# Fitting a nanobody to the strands of a DUF6265 protein

How do you cover a surface that is both greasy and charged? On the DUF6265 domain-containing protein from Flavilitoribacter nigricans, the site is built mostly of β-strands, with aromatic and aliphatic side chains lying among lysines, glutamates and an arginine. A binder has to bury the first group while leaving the second with water or polar partners. All structures and binding changes here are computed predictions, not experimental observations.

The target sequence: MSRSERQRIGSMKYPHQKQTGLKNGVLATARPGWSGSEWCWKFSLLIWLGLFLSCSAAKTERLDFLTGTWKVSGKEQYEVWEKNGKRGFRGYAYRGTGAEQQITERLEIRLRNGRLVYEATVPDQNEGATIRFSLNEALTDRFSFENAQHDFPKKIQYRLLTADRIEVTVLGEAGKGFSYIQERE

The starting nanobody, 122 residues long: QVQLQESGGGLVQAGGSLRLSCAAAGRPISRYDVGWFRQAPGKEREFVGTMSRLGGYTYYADSVKGRFIISRDNAKNTVYLQMNSLKPEDTAVYYCAAKDSGRFFGGRYDYWGQGTQVTVSS

Modelled complex:
């Protein structure tokens, strides 16, 4: 992982063409100063039930790029995401290929109390225990799911580099951790 | 459940090298992703590096990348941390930790050793 590579790529902003193409679930394209949250608030004052459902779809649609199968660059490690209705995303992580494939984690991103929450459950150990990380909505250049009460990691971040490349950053105390690139298959 | 015991800590001069061992008992270490963490006095425990169980993929914190190397010897049921070009700021108690499954960066490390002291003098 290279810190200079992240800085040279610059701030991750959603180009209008790549991120405005969310069909049917987005009533208007958003510019960097116009997040879905402000738009949702204004329409909630008018027709709150119907606009509330549209607001929920707008929040999850910002992560539509995540759907598909992602391979860690140079490794047989994979992360798969699919949409789970309007409530978010469901996925799993696995390692190996063919007969050696092993699912290592079940994953979800869900709306909970109006916030996107990343949930990870380890199949063999966390019997009923799910580790939750809440989206830091103040960031515009990445999606940072955070849990300050967790020892490691405290943050799991996704930064879109291109339509087919994302940088995943895993951070603990004092911002110490590591990053890697995932490529869309 | 796997039990972990670190060893190999001690006093070393800046610029020197030291190899820590993390011996596992109860279960084969080959079934776990392994991490190394460290805690300096008065600070919270911080990530040093990790090695996946499949493929042996490694990741390191920026502060140690290029100087520290994680390795695994499944026949001896042991994981190692080779620390080179040591600096006074590397002074800490070093912990090995293991997780049974989960993505190589997610999930919780459930099993921890008791730690070994590393002191780097200037």
């Amino acid at each position: 992982m290279s810190r200079s590579e992240r800085q040279r790529i610059g701030s991750m902003k959603y180009p209008h063409q790549k991120q405005t193409g969310l069909k049917n679930g987005v009533l208007a394209t958003a510019r960097p100063g116009w997040s879905g949250s402000e738009w949702c608030w204004k329409f909630s004052l008018l027709i709150w039930l119907g606009l509330f459902l549209s607001c929920s779809a707008a929040k999850t649609e910002r992560l539509d790029f995540l759907t598909g199968t992602w391979k860690v660059s140079g490794k047989e490690q994979y992360e798969v995401w699919e949409k789970n209705g309007k409530r978010g995303f469901r996925g799993y992580a696995y390692r190996g290929t063919g007969a050696e494939q092993q699912i290592t984690e079940r994953l979800e991103i869900r709306l909970r109390n109006g916030r996107l929450v990343y949930e990870a459950t380890v199949p063999d150990q966390n019997e009923g225990a799910t580790i939750r990380f809440s989206l830091n909505e103040a960031l515009t250049d990445r999606f940072s799911f955070e849990n300050a009460q967790h020892d490691f990691p405290k943050k799991i971040q996704y930064r879109l580099l291109t339509a087919d490349r994302i940088e995943v950053t895993v951070l603990g105390e004092a911002g110490k951790g590591f990053s890697y690139i995932q490529e869309r298959e | 459940q796997v039990q972990l015991q670190e060893s190999g800590g001690g006093l070393v001069q800046a610029g020197g090298s030291l190899r820590l061992s993390c011996a596992a008992a109860g279960r084969p270490i080959s079934r776990y992703d392994v991490g190394w963490f460290r805690q300096a006095p008065g600070k919270e425990r911080e990530f040093v590096g990790t090695m996946s169980r499949l493929g042996g993929y490694t990741y390191y914190a920026d502060s140690v990348k290029g100087r520290f190397i994680i390795s695994r010897d499944n026949a001896k049921n042991t994981v190692y941390l080779q620390m080179n070009s040591l600096k006074p700021e590397d002074t800490a108690v070093y912990y090995c930790a293991a997780k049974d499954s989960g993505r190589f960066f997610g999930g919780r490390y459930d099993y921890w050793g008791q730690g070994t002291q590393v002191t780097v003098s200037s």

Residues are numbered sequentially along each chain, not by an antibody scheme. Each variant is compared with the parent sequence, meaning the best design so far.

## CDR1 and the far end of CDR3

The nanobody mutations D33→N in CDR1 and Y111→M in CDR3 are together predicted to boost binding greatly. D33 forms a salt bridge with the target's R95, whereas N33 has no lasting contact, and neither does either residue at 111. The pose shifts, adding hydrogen bonds from the nanobody's Y59 to the target's Q77 and from its G107 backbone to the target's H150. Giving up the salt bridge may allow a better overall fit. Both mutations join the parent sequence.

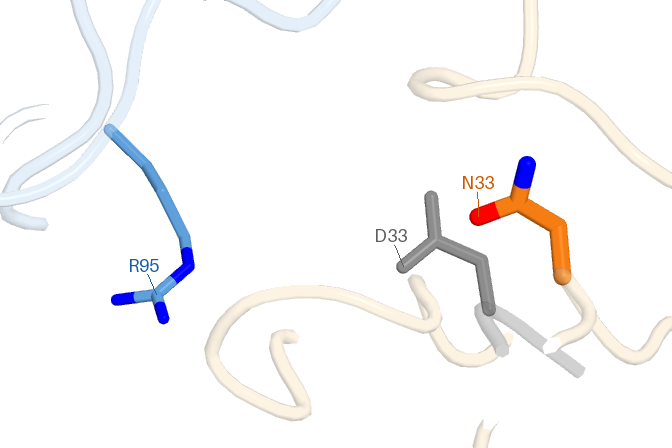
D33→N beside the target's R95, with the old side chain in gray, the new one in orange and target residues in blue. Throughout, dashed lines are the polar contacts of just the one model drawn; some don't hold up in repeat predictions, and the text doesn't count them.

R108→V, in CDR3, is predicted to diminish binding sharply. The arginine rests against the target's H150, and with valine the model finds no reliable pose. A short, branched side chain probably cannot supply the same reach, so R108 stays.

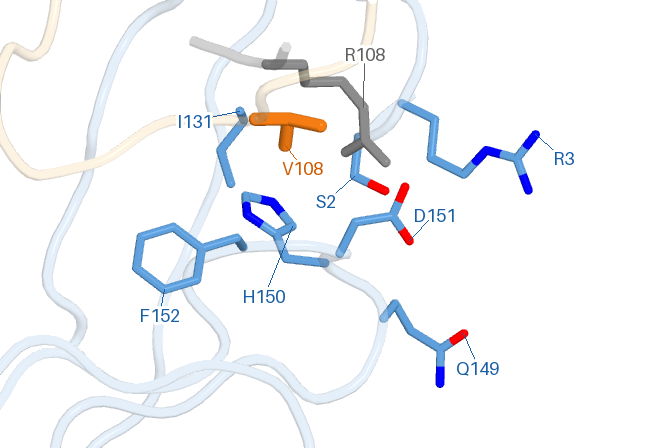
R108→V near target residues including H150, D151 and F152.

Reverting M111→Y leaves predicted binding essentially unchanged. Neither residue holds on to the target, which points to D33→N as the source of the earlier gain. The parent sequence keeps M111.

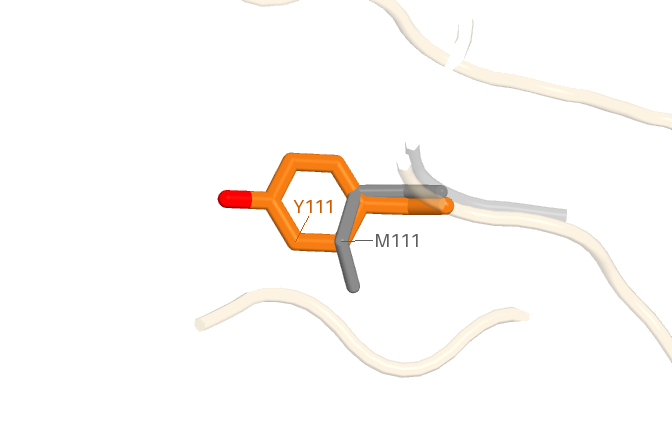
M111→Y, with no target residue close enough to draw.

## The middle of CDR3

With G106→N, the prediction is for greatly diminished binding. The glycine backbone hydrogen-bonds to the target's E105, but the asparagine variant has no dependable pose. Glycine takes little room and allows unusual backbone angles, and the loop may need either property here.

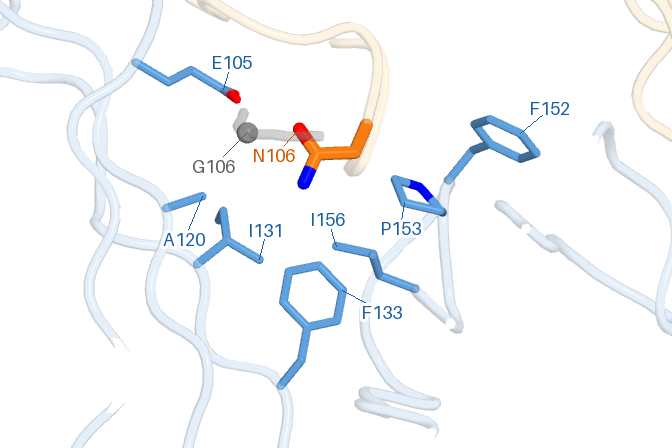
G106→N laid onto the parent's pose, near the target's E105, F133 and P153.

Pairing F105→D with R108→E is also predicted to diminish binding severely. In the parent sequence, F105 lies against the target's E105, I156 and V170, while R108 meets H150. The variant yields no trustworthy pose. Carboxylates seem ill suited to a partly hydrophobic patch that already holds an acid, though the two mutations cannot be judged separately.

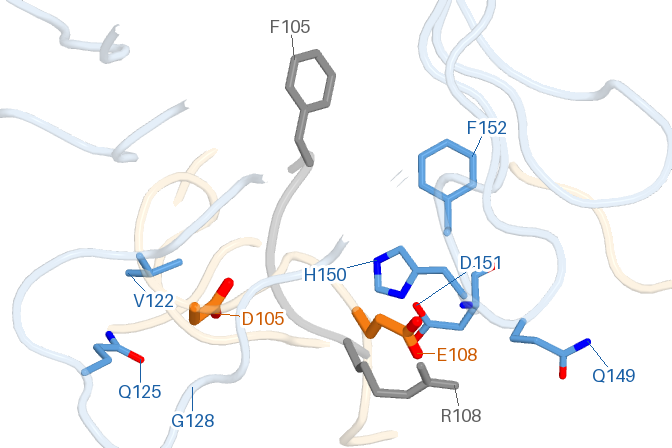
F105→D and R108→E laid onto the parent's pose, with the target's Q125, H150, D151 and F152.

## CDR2 and its CDR3 neighbours

R53→G in CDR2, combined with R108→K, is predicted to diminish binding by a wide margin. The nanobody docks differently: G53 grazes the target's K75, where R53 had no stable contact, and K108 brushes the target's D124 and Q125 instead of lying on H150. Positive charge at 108 may not be enough, but the new glycine could also be responsible.

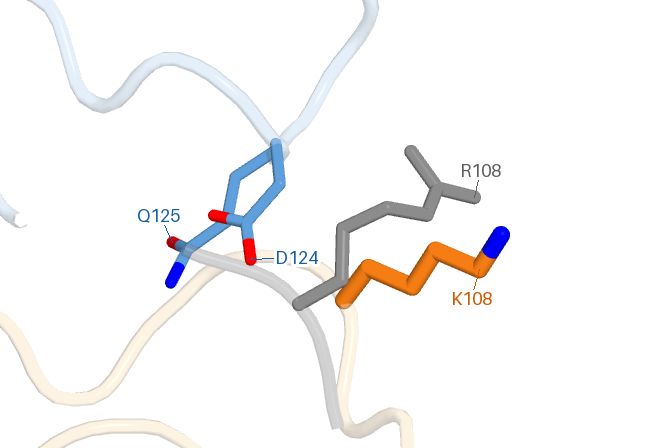
R108→K with the target's D124 and Q125, the old binder laid onto the new pose.

G55→D, in CDR2, is predicted to boost binding. Glycine only skims the target's R95, while aspartate packs against it, forms a salt bridge with it and hydrogen-bonds to the target's Q77. An acid near R95 thus appears useful when offered from 55 rather than 33. D55 enters the parent sequence.

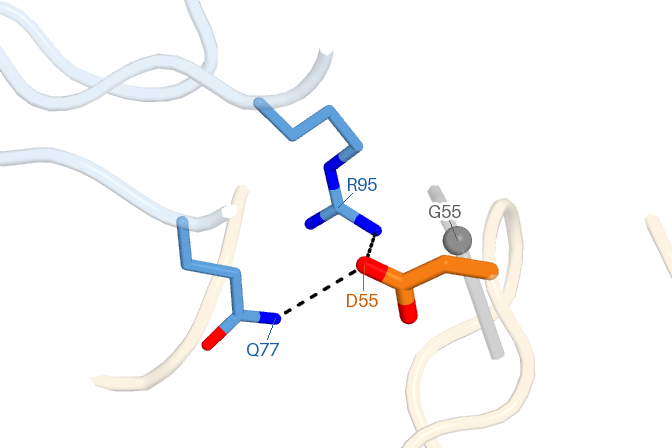
G55→D beside the target's Q77 and R95.

## The aromatic contacts of CDR2 and CDR3

Making S101→A and F104→L together in CDR3 is predicted to diminish binding. Position 101 still touches the target's V122, and 104 still touches its F178. With the same partners before and after, the contacts offer no clear explanation.

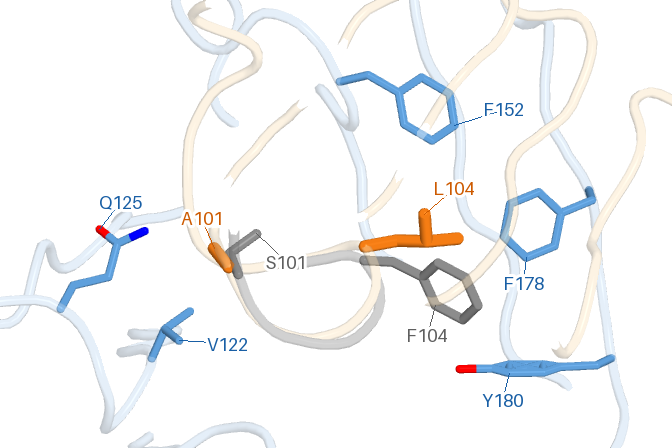
F104→L and S101→A, with target residues including V122, F178 and Y180.

For Y57→F in CDR2 plus F104→L, the model predicts strongly diminished binding. Y57 lies on the target's K75 and Q77 and hydrogen-bonds to its E76 backbone. Lacking the hydroxyl, F57 keeps only K75, and L104 lets go of the target's F178. The nanobody also loses D55 packing on R95, Y109 packing on D151 and the F105 backbone bond to E105, although its F105 gains the target's Y180. Either mutation could drive the decline.

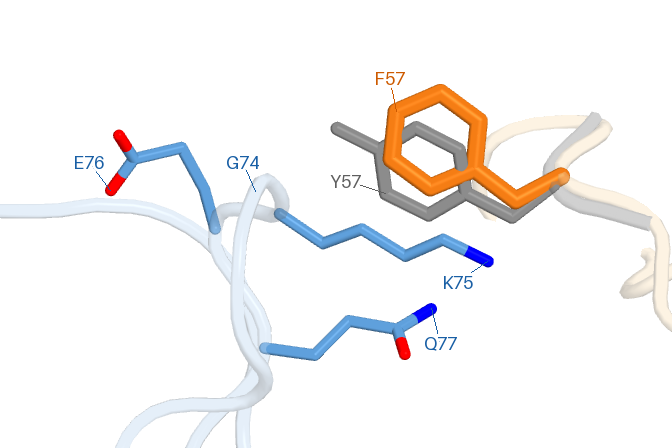
Y57→F beside the target's G74, K75, E76 and Q77.

F104→L with M111→Y is predicted to diminish binding as well. Leucine again fails to hold the target's F178, and 111 remains disengaged. Since M111→Y was neutral earlier, suspicion falls on the leucine.

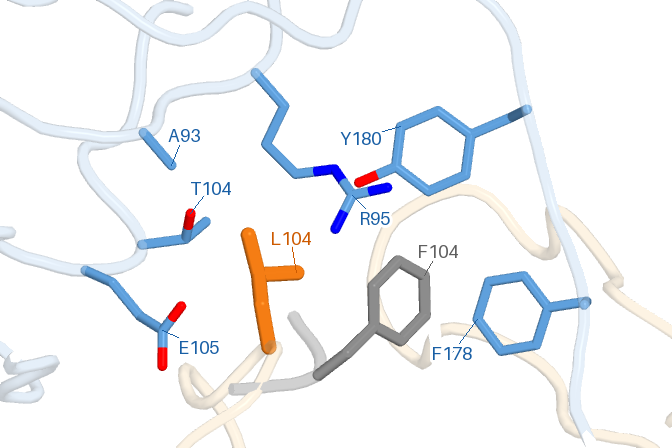
F104→L, with target residues including E105, F178 and Y180.

The combination F105→W and G106→S is predicted to diminish binding. Tryptophan keeps the target's I156 and V170, adds P153 and F178, and hydrogen-bonds to Y180, but it gives up Y118 and both the packing and backbone bond with E105. S106 hydrogen-bonds to and packs on the target's E105, which glycine bound through its backbone. Farther off, the nanobody's D55 stops packing on R95 and its Y59 loses the bond to Q77. The added bulk may unseat CDR2.

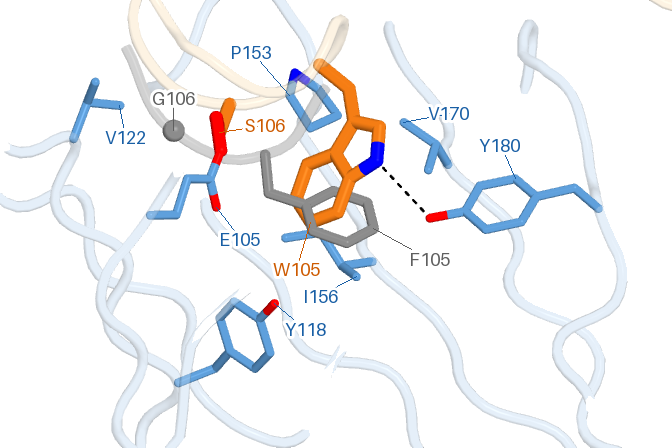
F105→W and G106→S with target residues including E105, I156 and Y180, the old binder laid onto the new pose.

On its own, F104→L is predicted to diminish binding greatly. The contact with the target's F178 disappears, along with the nanobody's D55 packing on R95, Y109 packing on D151 and F105 backbone bond to E105. Leucine alone therefore reproduces several losses seen alongside Y57→F. Every L104 variant does worse, suggesting that a flat ring seats this loop better, though it is unclear why some pairings soften the penalty.

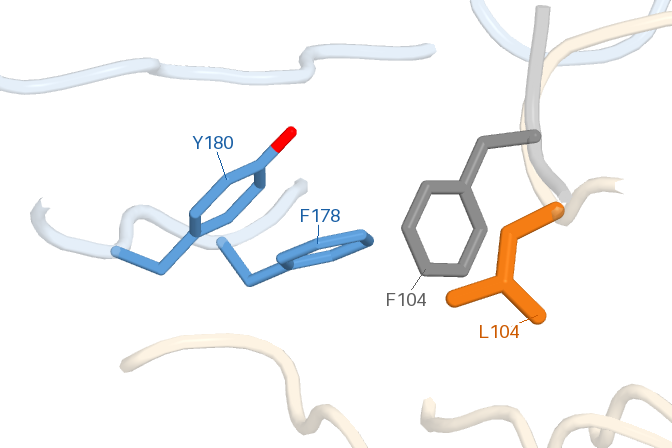
F104→L next to the target's F178 and Y180.

S101→T with F105→Y brings a prediction of much diminished binding. Threonine keeps serine's contact with the target's V122. Tyrosine still lies on the target's E105 and I156, but trades Y118 and V170 for L107 and P153 and loses the backbone bond to E105. The nanobody's Y109 also leaves the target's D151. The hydroxyl may be awkward among nonpolar neighbours, or threonine may crowd the loop.

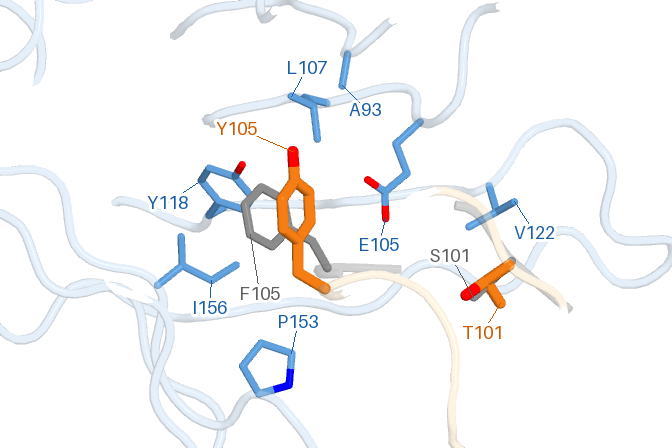
F105→Y and S101→T, with target residues including E105, L107, V122 and I156.

Y59→L, in CDR2, is predicted to diminish binding drastically. The tyrosine lies against the target's K75, F178 and Y180 and hydrogen-bonds to its Q77; with leucine, no convincing pose emerges. Tyrosine probably suits this boundary because it offers a ring to the aromatics and a hydroxyl to the polar side.

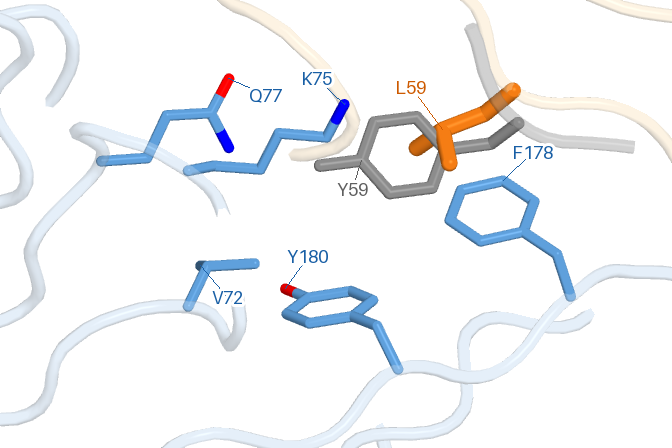
Y59→L among the target's V72, K75, Q77, F178 and Y180.

S101→G together with F105→M is predicted to boost binding. Where serine packed on the target's V122, glycine only brushes V122 and Q125. Methionine retains the backbone bond to the target's E105 and the contacts with Y118 and I156, while exchanging packing on E105 and V170 for F133 and P153. The nanobody's F104 takes over V170 and its S52 gains a hydrogen bond to Q77, although its Y109 loses hold of D151. A flexible side chain on a more pliable loop may fit better, but neither mutation is tested alone. Both are kept.

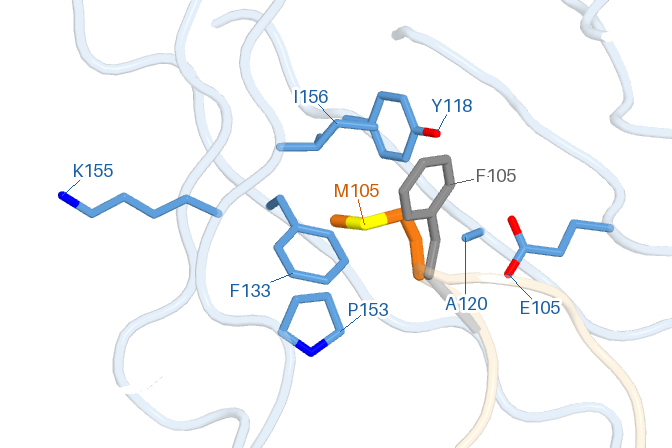
F105→M among target residues including E105, Y118, F133, P153 and I156.

## The whole interface

That last variant is the best overall. It carries D33→N, G55→D, S101→G, F105→M and Y111→M, has a confidently modelled interface, and is predicted to bind far better than the starting nanobody.

Its sequence: QVQLQESGGGLVQAGGSLRLSCAAAGRPISRYNVGWFRQAPGKEREFVGTMSRLDGYTYYADSVKGRFIISRDNAKNTVYLQMNSLKPEDTAVYYCAAKDGGRFMGGRYDMWGQGTQVTVSS

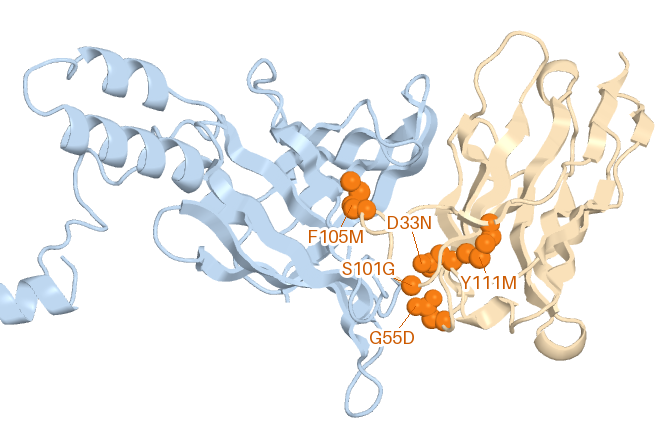
The final complex, with the target in pale blue, the binder in pale orange and side chains that differ from the start as orange spheres.

Around the target's K75, Q77 and R95, the predictions favor a CDR2 rich in hydrogen bonding, with aspartate at 55 and tyrosine at 59, plus neutral asparagine at 33 in CDR1. The nanobody's S52 and Y57 also form hydrogen bonds here, though neither is tested alone.

Over the target's hydrophobic residues, they favor phenylalanine at nanobody position 104, against V170, F178 and Y180. Methionine at 105, paired with glycine at 101, suits the patch formed by Y118, F133, P153 and I156. The untested framework residues F37 and F47 cover the target's F152.

The CDR3 backbone from 103 to 106 hydrogen-bonds to the target's E105, and the predictions favor keeping glycine at 106 and arginine at 108, while 111 accepts methionine or tyrosine. They argue against leucine at 59 or 104, asparagine at 106 and valine at 108. Less certainly, because these mutations come in pairs, they also discourage acids at 105 and 108 and rings larger than phenylalanine at 105.